# Tuning a helical minibinder against a DUF6894 family protein

The starting design is a 92-residue helical minibinder that lays its fourth helix across a DUF6894 family protein from Methylobacterium iners, with additional contacts from its second and third helices.

Target sequence: MPRYFIDTSDGKFEARDEEGLDLPSIEAARREVVTVLRQMGSHSLDGDVRSQITCSVRDEAGTVLFEAVLVLSQFWMVRPPSIPRRV

Starting binder: SNEEFAEKLFEVIKQGGEEEFEEVMAFIKEEVSKLSKEDALEVLSELLDRIMDEAKRLAREYPGDPEAEEQIQYLERIWVSVLMLSRRVEHQ

Structure prediction before any mutation:
């Protein structure tokens, strides 16, 4: 099976995958990227006006084969409400 | 139990910081390698939740504190690395 390396960035820091995953195809690697983005999005994106997570896959030669970006953009169409007090 | 195992790993993470990142991750990888695939995934899922909860607690309780911000950054790095470990375990 080909080996793929999945790198991530959330705009604050970058994580380079040094271990990799053995996956049967580039399409499987694409699906894996989407899975990683979804899991990062559910735990990382917050109340910022714009949040962005980037995930890419490299082959063993270091060539970037696929990249996906998850973006949360937020806009008030009315006067924004008061921010709740934090506990 | 898997909950107790995740708590043990989490306490090691909490006691560490950026300087210990590689050592902490090496320890987690070794301990997880001893578990079945199903147990490893459950432990890692619980661990991810605990790490994120701690990062949020520090942000809430110590806003603007430079030491807390350094610890939060360390926890977020660990979180991403543990997530990737869980993906590798999933594909075993």
């Amino acid at each position: 099976m080909p080996r793929y390396f999945i790198d991530t960035s959330d705009g604050k820091f970058e994580a380079r995958d040094e271990e990799g995953l053995d996956l049967p195809s580039i399409e499987a690697a694409r699906r894996e990227v989407v899975t990683v983005l979804r899991q990062m999005g559910s735990h990382s994106l917050d109340g910022d006006v714009r949040s962005q997570i980037t995930c890419s896959v490299r082959d063993e030669a270091g060539t970037v084969l696929f990249e996906a970006v998850l973006v949360l953009s937020q806009f008030w169409m009315v006067r924004p409400p008061s921010i709740p007090r934090r506990v | 139990s898997n909950e107790e195992f995740a708590e043990k790993l989490f306490e090691v993470i909490k006691q560490g910081g950026e300087e210990e990142f590689e050592e902490v991750m090496a320890f987690i990888k070794e301990e997880v390698s001893k578990l079945s695939k199903e147990d490893a995934l459950e432990v890692l899922s619980e661990l991810l939740d605990r790490i994120m909860d701690e990062a949020k607690r520090l942000a809430r309780e110590y806003p603007g504190d430079p030491e807390a911000e350094e610890q939060i950054q360390y926890l977020e790095r660990i979180w991403v690395s543990v997530l990737m470990l869980s993906r590798r375990v999933e594909h075993q």

Along helix 4, the binder's Trp79, Leu83 and Met84 meet a helical stretch of the target bearing Val36, Gln39, Met40 and His43, while its Arg77 and Val80 rest against Phe13 in a target loop. Toward the C-terminus, binder Arg87, Arg88 and His91 face target Glu19, Leu21, Leu23 and Glu32. All structures and effects here come from a prediction model, and real binding may differ.

## K56H

The first mutant puts histidine in place of Lys56, a helix 3 residue with no steady contact with the target. Predicted affinity is essentially unchanged, so the starting design remains the incumbent. His56 only grazes target His43, probably too lightly to matter.

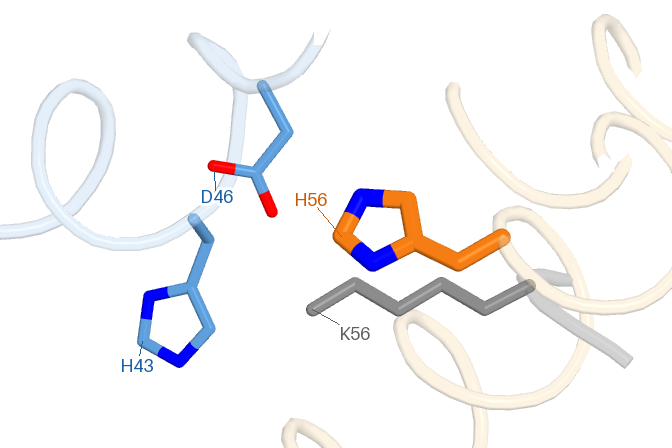
K56H near target His43 and Asp46, with the old side chain in gray, the new one in orange and target residues in blue. Only one of the repeated predictions is pictured each time, with dashes for its possible hydrogen bonds; a bond that most other predictions lack is treated as absent in the text.

## H91R

Binder His91, here changed to arginine, lies against target Leu21 and Leu23 and hydrogen bonds to Glu32. The substitution is expected to hurt badly. Arg91 makes a salt bridge with Glu32 and keeps Leu23, but gives up Leu21. Farther along the interface, binder Arg77 and Val80 lose target Phe13, which binder Gln73 picks up. The long side chain may fit this site poorly and shift the helix, at a cost the salt bridge cannot repay.

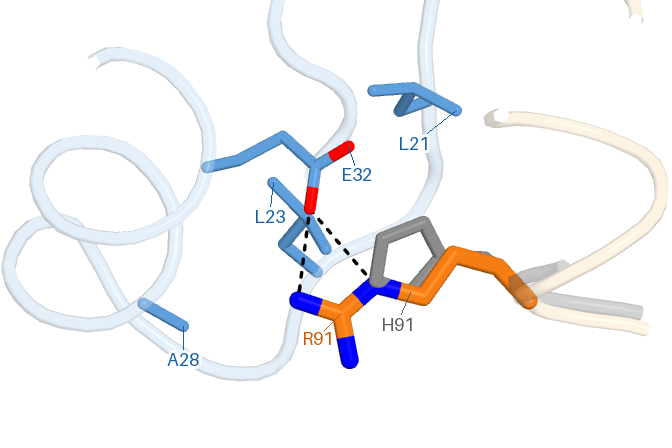
H91R with target Leu21, Leu23, Ala28 and Glu32.

## K29R/R77S/H91F

In the incumbent, Lys29 pairs with target Glu19, Arg77 leans on target Phe13, and His91 occupies its site beside target Glu32. This mutant underperforms severely in silico. It cannot be placed on the target with confidence, so its contacts are unknown. Phenylalanine lacks histidine's hydrogen-bonding atoms and serine offers little packing surface, but the damage cannot be assigned to one substitution.

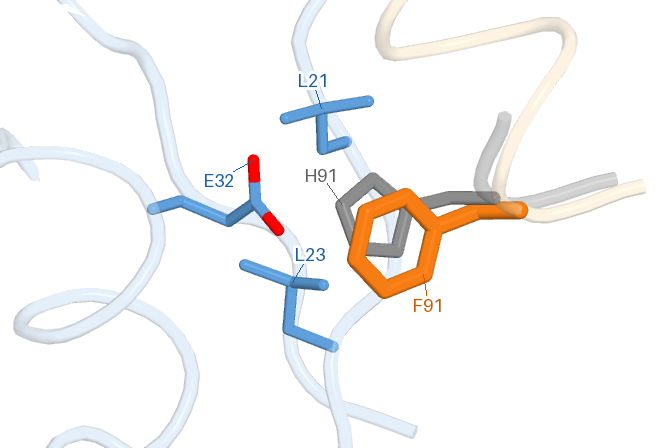
H91F with target Leu21, Leu23 and Glu32.

## S45A

Alanine replaces Ser45, which sits in binder helix 3 without a lasting target contact. The change is predicted to be harmless, though it brings no gain and is not kept. Ala45 does not engage the target either, and alanine's greater helix propensity makes no evident difference.

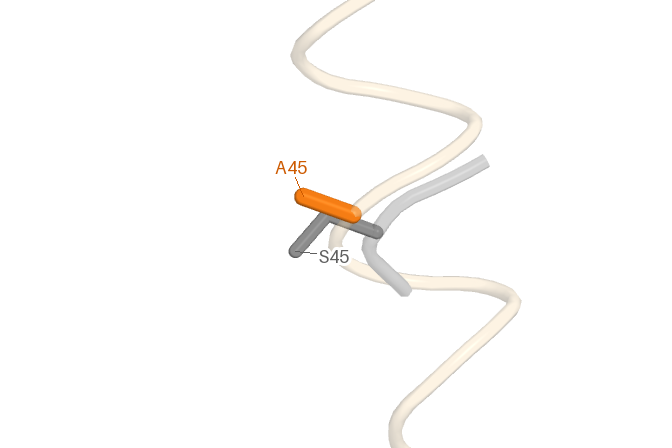
S45A, with no target residue close enough to be drawn.

## K29H/L83M/R87H

Binder Lys29 and Arg87 form salt bridges with target Glu19 and Glu32 respectively, and binder Leu83 touches target Gln39. With all three replaced, predicted affinity decreases sharply, and no reliable pose emerges. Histidine is shorter than either basic residue and mostly uncharged at neutral pH, so weakened charge pairing is a plausible cause. The methionine's effect cannot be separated out.

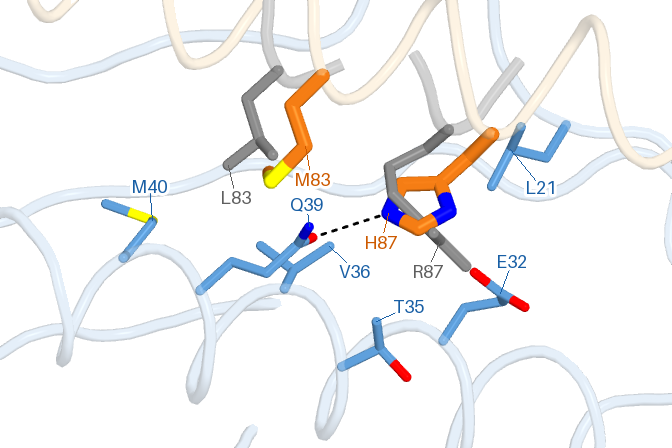
R87H and L83M among target Glu32, Thr35, Val36, Gln39 and Met40.

## R60I/W79N/R87Q

Here the binder's Arg60 has no steady partner, its Trp79 covers target Met40 and His43, and its Arg87 pairs with target Glu32. The mutant is expected to be a far weaker binder. Its position on the target is uncertain, perhaps because it gives up a broad aromatic surface and a complementary charge at once.

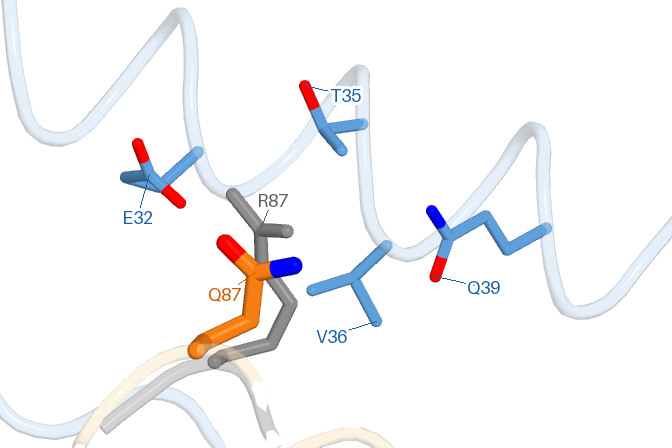
R87Q with target Glu32, Thr35, Val36 and Gln39.

## W79L/V80E/M84Y

These substitutions fall in the middle of binder helix 4, where Trp79 contacts target Met40 and His43, Val80 contacts target Phe13, and Met84 reaches target Ile6 and Val36. The combination is predicted to be very harmful and leaves no trustworthy docking. Glutamate would bring a charge into largely nonpolar surroundings, and tyrosine may be too bulky for a space that suits flexible methionine, though neither idea is tested alone.

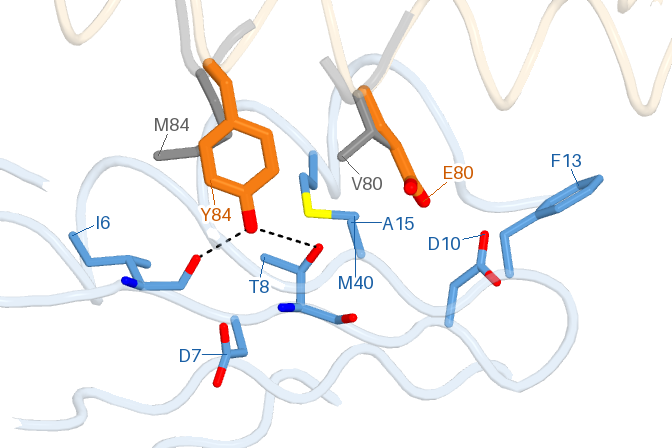
M84Y and V80E near target Ile6, Thr8, Asp10, Phe13, Ala15 and Met40.

## H91N

Asparagine now replaces binder His91, which contacts target Leu21, Leu23 and Glu32. The mutant performs about as well as the incumbent in silico and is not adopted. Asn91 keeps both leucine contacts and the hydrogen bond to Glu32, while binder Arg87 gains target Thr35. Set beside the arginine result, this suggests that the site prefers a compact hydrogen-bonding group and does not require a ring.

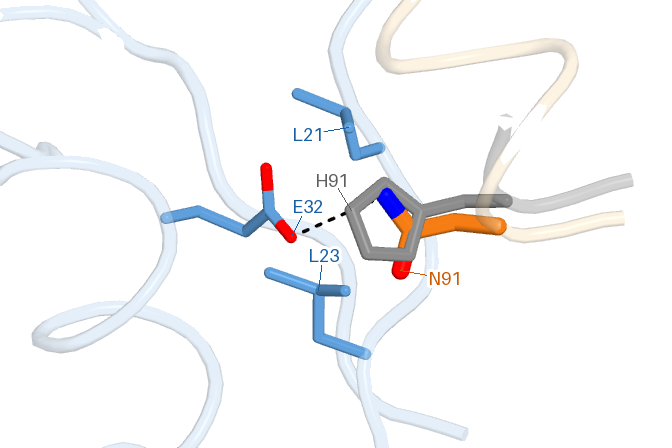
H91N with target Leu21, Leu23 and Glu32.

## R60K/R87D/R88E

Binder Arg60 makes no regular contact, whereas Arg87 pairs with target Glu32, and Arg88 pairs with target Glu19 while lying against target Leu21. Predicted affinity decreases steeply, and the model finds no convincing arrangement of the complex. The likeliest explanation is repulsion, since two acidic side chains now occupy positions that faced glutamates.

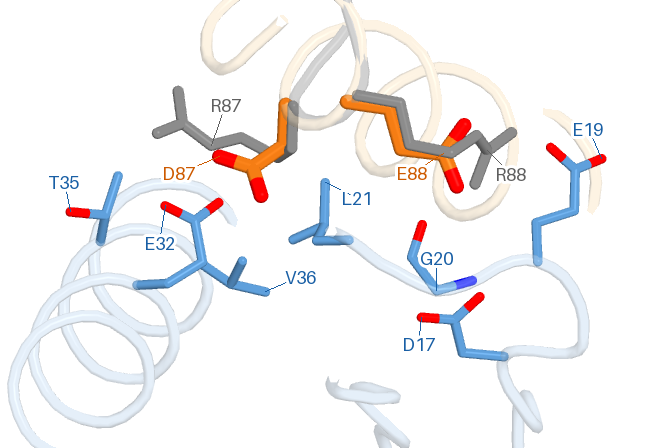
R87D and R88E, with the mutant laid onto the earlier design's pose, near target Asp17, Glu19, Leu21 and Glu32.

## L48M/K56H/W79F

Neither Leu48 nor Lys56 in binder helix 3 holds a steady contact, while Trp79 in helix 4 lies on target Met40 and His43. This mutant outperforms the starting design in silico and becomes the incumbent, carrying all three substitutions forward.

Phe79 retains both of the tryptophan's partners. Met48 brushes target Gln39 and His43, and His56 hydrogen bonds to the backbone of His43. Binder Asp49 also gains a hydrogen bond to that histidine. On helix 4, Val80 adds target Ala15, and Leu83 takes over target Val36 from Met84. One reading is that the smaller ring lets helix 3 settle against the target. K56H alone was neutral, so any benefit from it seems to depend on the accompanying changes.

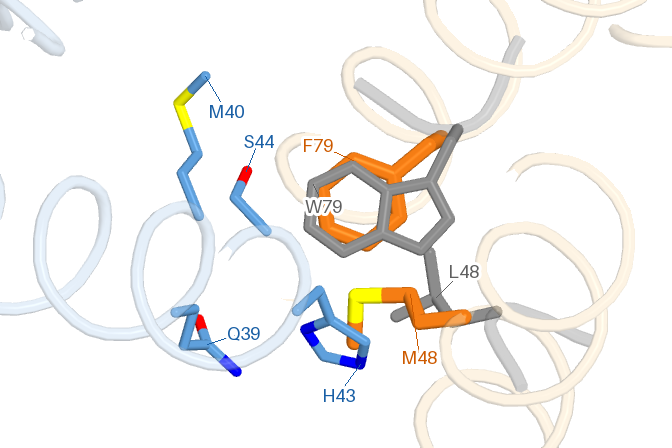
W79F and L48M with target Gln39, Met40, His43 and Ser44.

## F79Q/V80K/R87H

In the new incumbent, Phe79 contacts target Met40 and His43, and Val80 contacts target Phe13 and Ala15. Binder Arg87 touches target Leu21 and Thr35 besides pairing with Glu32. Replacing the three is expected to hurt greatly, and the resulting pose is too uncertain to read. Two hydrophobic contacts turn polar while a salt-bridging arginine disappears, and any of these could contribute.

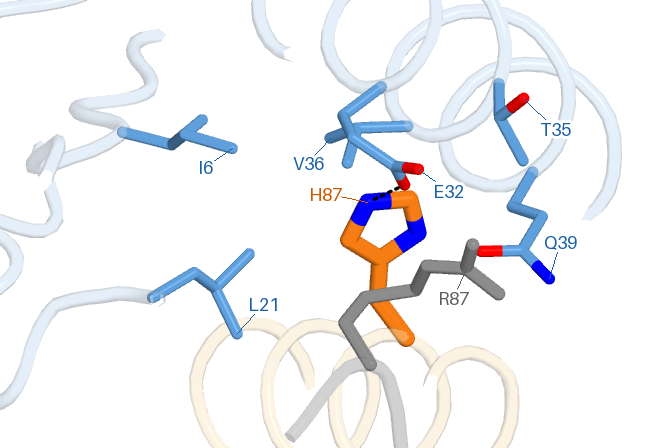
R87H near target Leu21, Glu32, Thr35 and Val36.

## F5L

Phe5, in binder helix 1, has no stable target contact and is changed to leucine. Predicted affinity stays about level, and the incumbent stands. Leu5 also stays out of the interface, and the binder presumably tolerates one hydrophobic residue for another here.

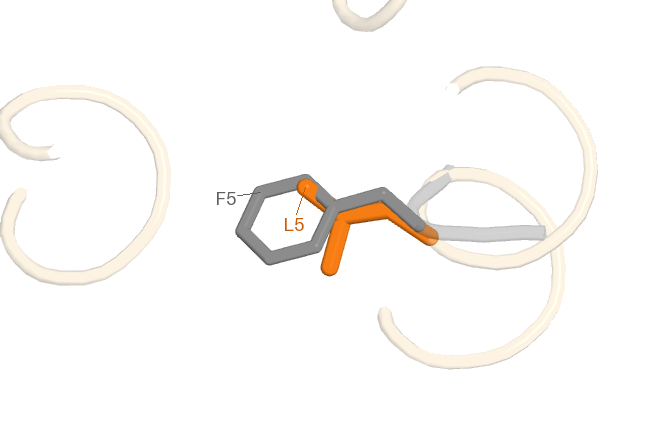
F5L, with no target residue near enough to appear.

## M52W/R60N/L83D

Binder Met52 rests on target His43, binder Arg60 has no consistent partner, and binder Leu83 sits against target Val36 and Gln39. A much weaker binder is expected from this set, with no dependable placement on the target. Burying aspartate beside a valine would be costly, and tryptophan might crowd His43, but their shares are unresolved.

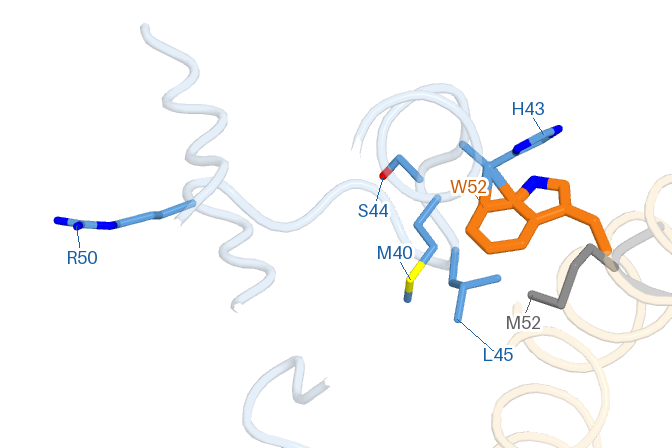
M52W with target Met40, His43, Ser44, Leu45 and Arg50.

## M48L

This mutant restores the original leucine at binder position 48, where methionine lightly touches target Gln39 and His43. The reversion is predicted to be harmful, so Met48 stays. Leu48 makes no steady contact, which suggests that methionine's longer, unbranched chain supplies useful reach. Because it is changed alone, Met48 can be credited with a contribution in this background, small though its contacts look.

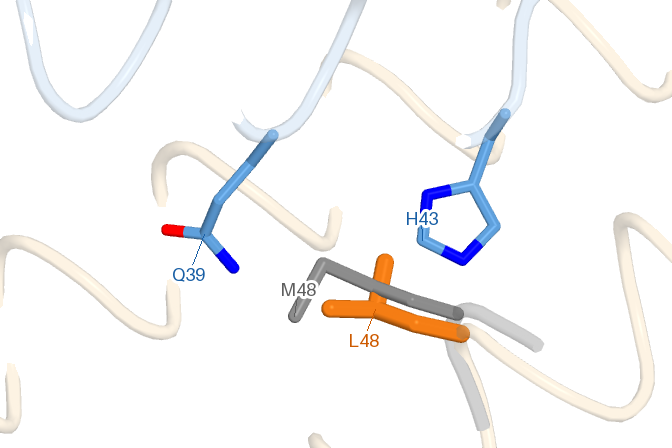
M48L beside target Gln39 and His43.

## E76K

Lysine replaces Glu76 in binder helix 4. In the incumbent, this glutamate forms a salt bridge with target Arg50 (its partner in the starting design was target Lys12), and it also lies near the like charge of target Asp10. Predicted affinity increases, and the mutant becomes the incumbent.

Lys76 pairs with Asp10 and lies against target Phe13. Binder Met52 and Phe79 now reach target Ser44, and binder His56 hydrogen bonds to that serine's backbone, although binder Arg87 loses target Leu21. Turning a repulsion into an attraction probably outweighs the old salt bridge and seats this end of the binder more closely.

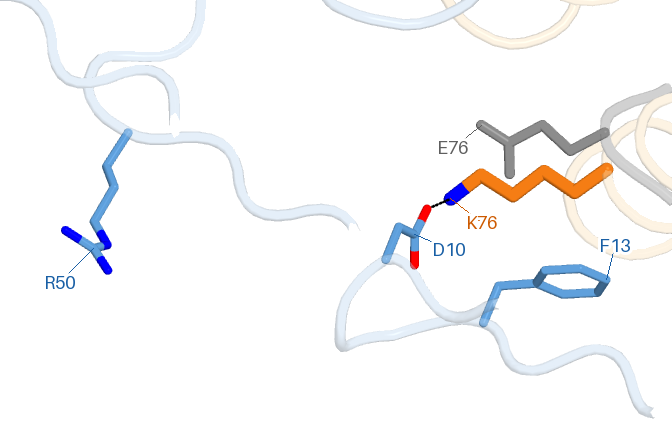
E76K with target Asp10, Phe13 and Arg50.

## K29R/R60H/F79L

Binder Lys29 pairs with target Glu19, Arg60 remains without a steady contact, and Phe79 spans target Met40, His43 and Ser44. In silico, the mutant underperforms by a wide margin. Arg29 preserves the salt bridge and His60 stays unengaged, but Leu79 holds only Met40. Binder Val80 gains target Thr8, Phe13 and Met40, while binder His56, Arg77 and His91 lose their packing against target Ser44, Phe13 and Leu23 respectively. The pattern points toward loss of the aromatic ring, although F79L is not isolated.

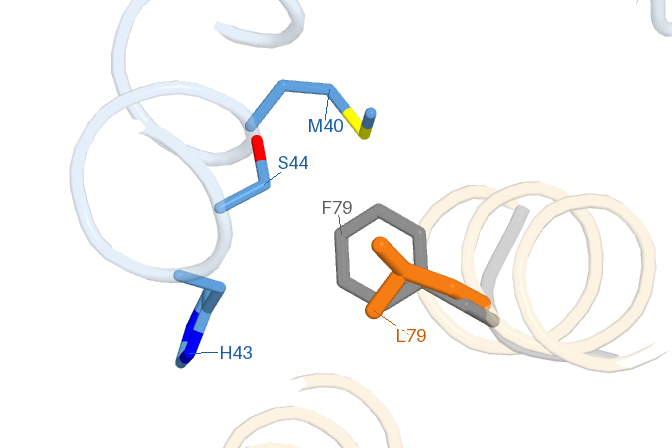
F79L with target Met40, His43 and Ser44.

## K76N

Binder Lys76, which pairs with target Asp10 and touches Phe13, is changed to asparagine. The substitution is expected to hurt, and lysine is retained. Asn76 keeps Phe13 but has no salt bridge, and binder Met52 and His56 both lose target Serr44's side of the interface. This supports the inference that the positive, far-reaching lysine does more than simply remove an acid.

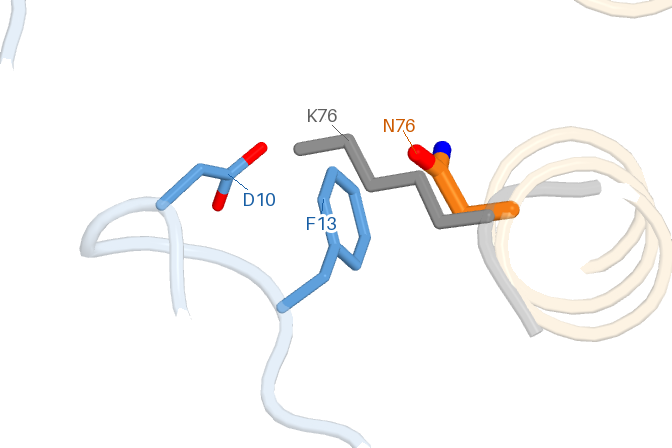
K76N with target Asp10 and Phe13.

## The design carrying L48M/K56H/E76K/W79F

The best design of the run combines these four substitutions. It is expected to be a far stronger binder than the starting design, and its interface is modelled with confidence.

Final binder: SNEEFAEKLFEVIKQGGEEEFEEVMAFIKEEVSKLSKEDALEVLSELMDRIMDEAHRLAREYPGDPEAEEQIQYLKRIFVSVLMLSRRVEHQ

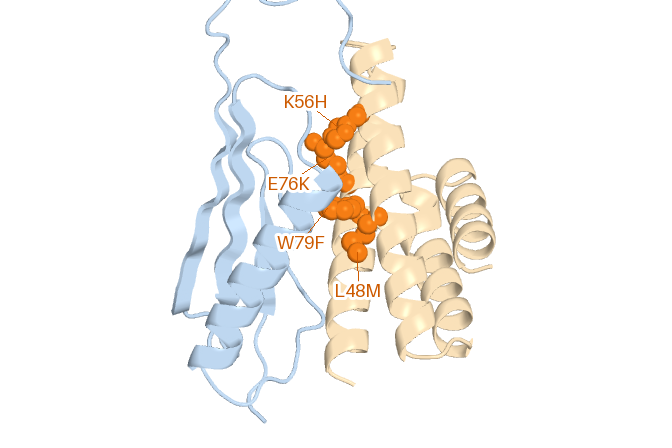
The final complex, with the target in pale blue, the binder in pale orange and the side chains of L48M/K56H/E76K/W79F as orange spheres.

## What this target wants from a binder

The predictions favor a helix with a hydrophobic middle and positive charges on either side. In the middle, binder Phe79 covers target Met40, His43 and Ser44, while binder Val80, Leu83 and Met84 meet a largely nonpolar surface including target Ala15, Val36 and Ile6. On the flanks, binder Lys76 pairs with target Asp10, Arg87 with target Glu32, and Arg88 with target Glu19, which Lys29 also reaches from helix 2.

They also favor a compact hydrogen-bonding residue, histidine or asparagine, at binder position 91. A second line of contact comes from helix 3, where Met48, Asp49, Met52 and His56 gather around target His43 and Ser44. Conservative changes away from the interface, at binder positions 5 and 45, make little computed difference.

Single substitutions argue against arginine at binder position 91, leucine at 48, and glutamate or asparagine in place of lysine at 76. With less certainty about individual residues, the combined mutants argue against losing the aromatic ring at 79, placing charges at 80 or 83, and removing the arginines that face the target's glutamates.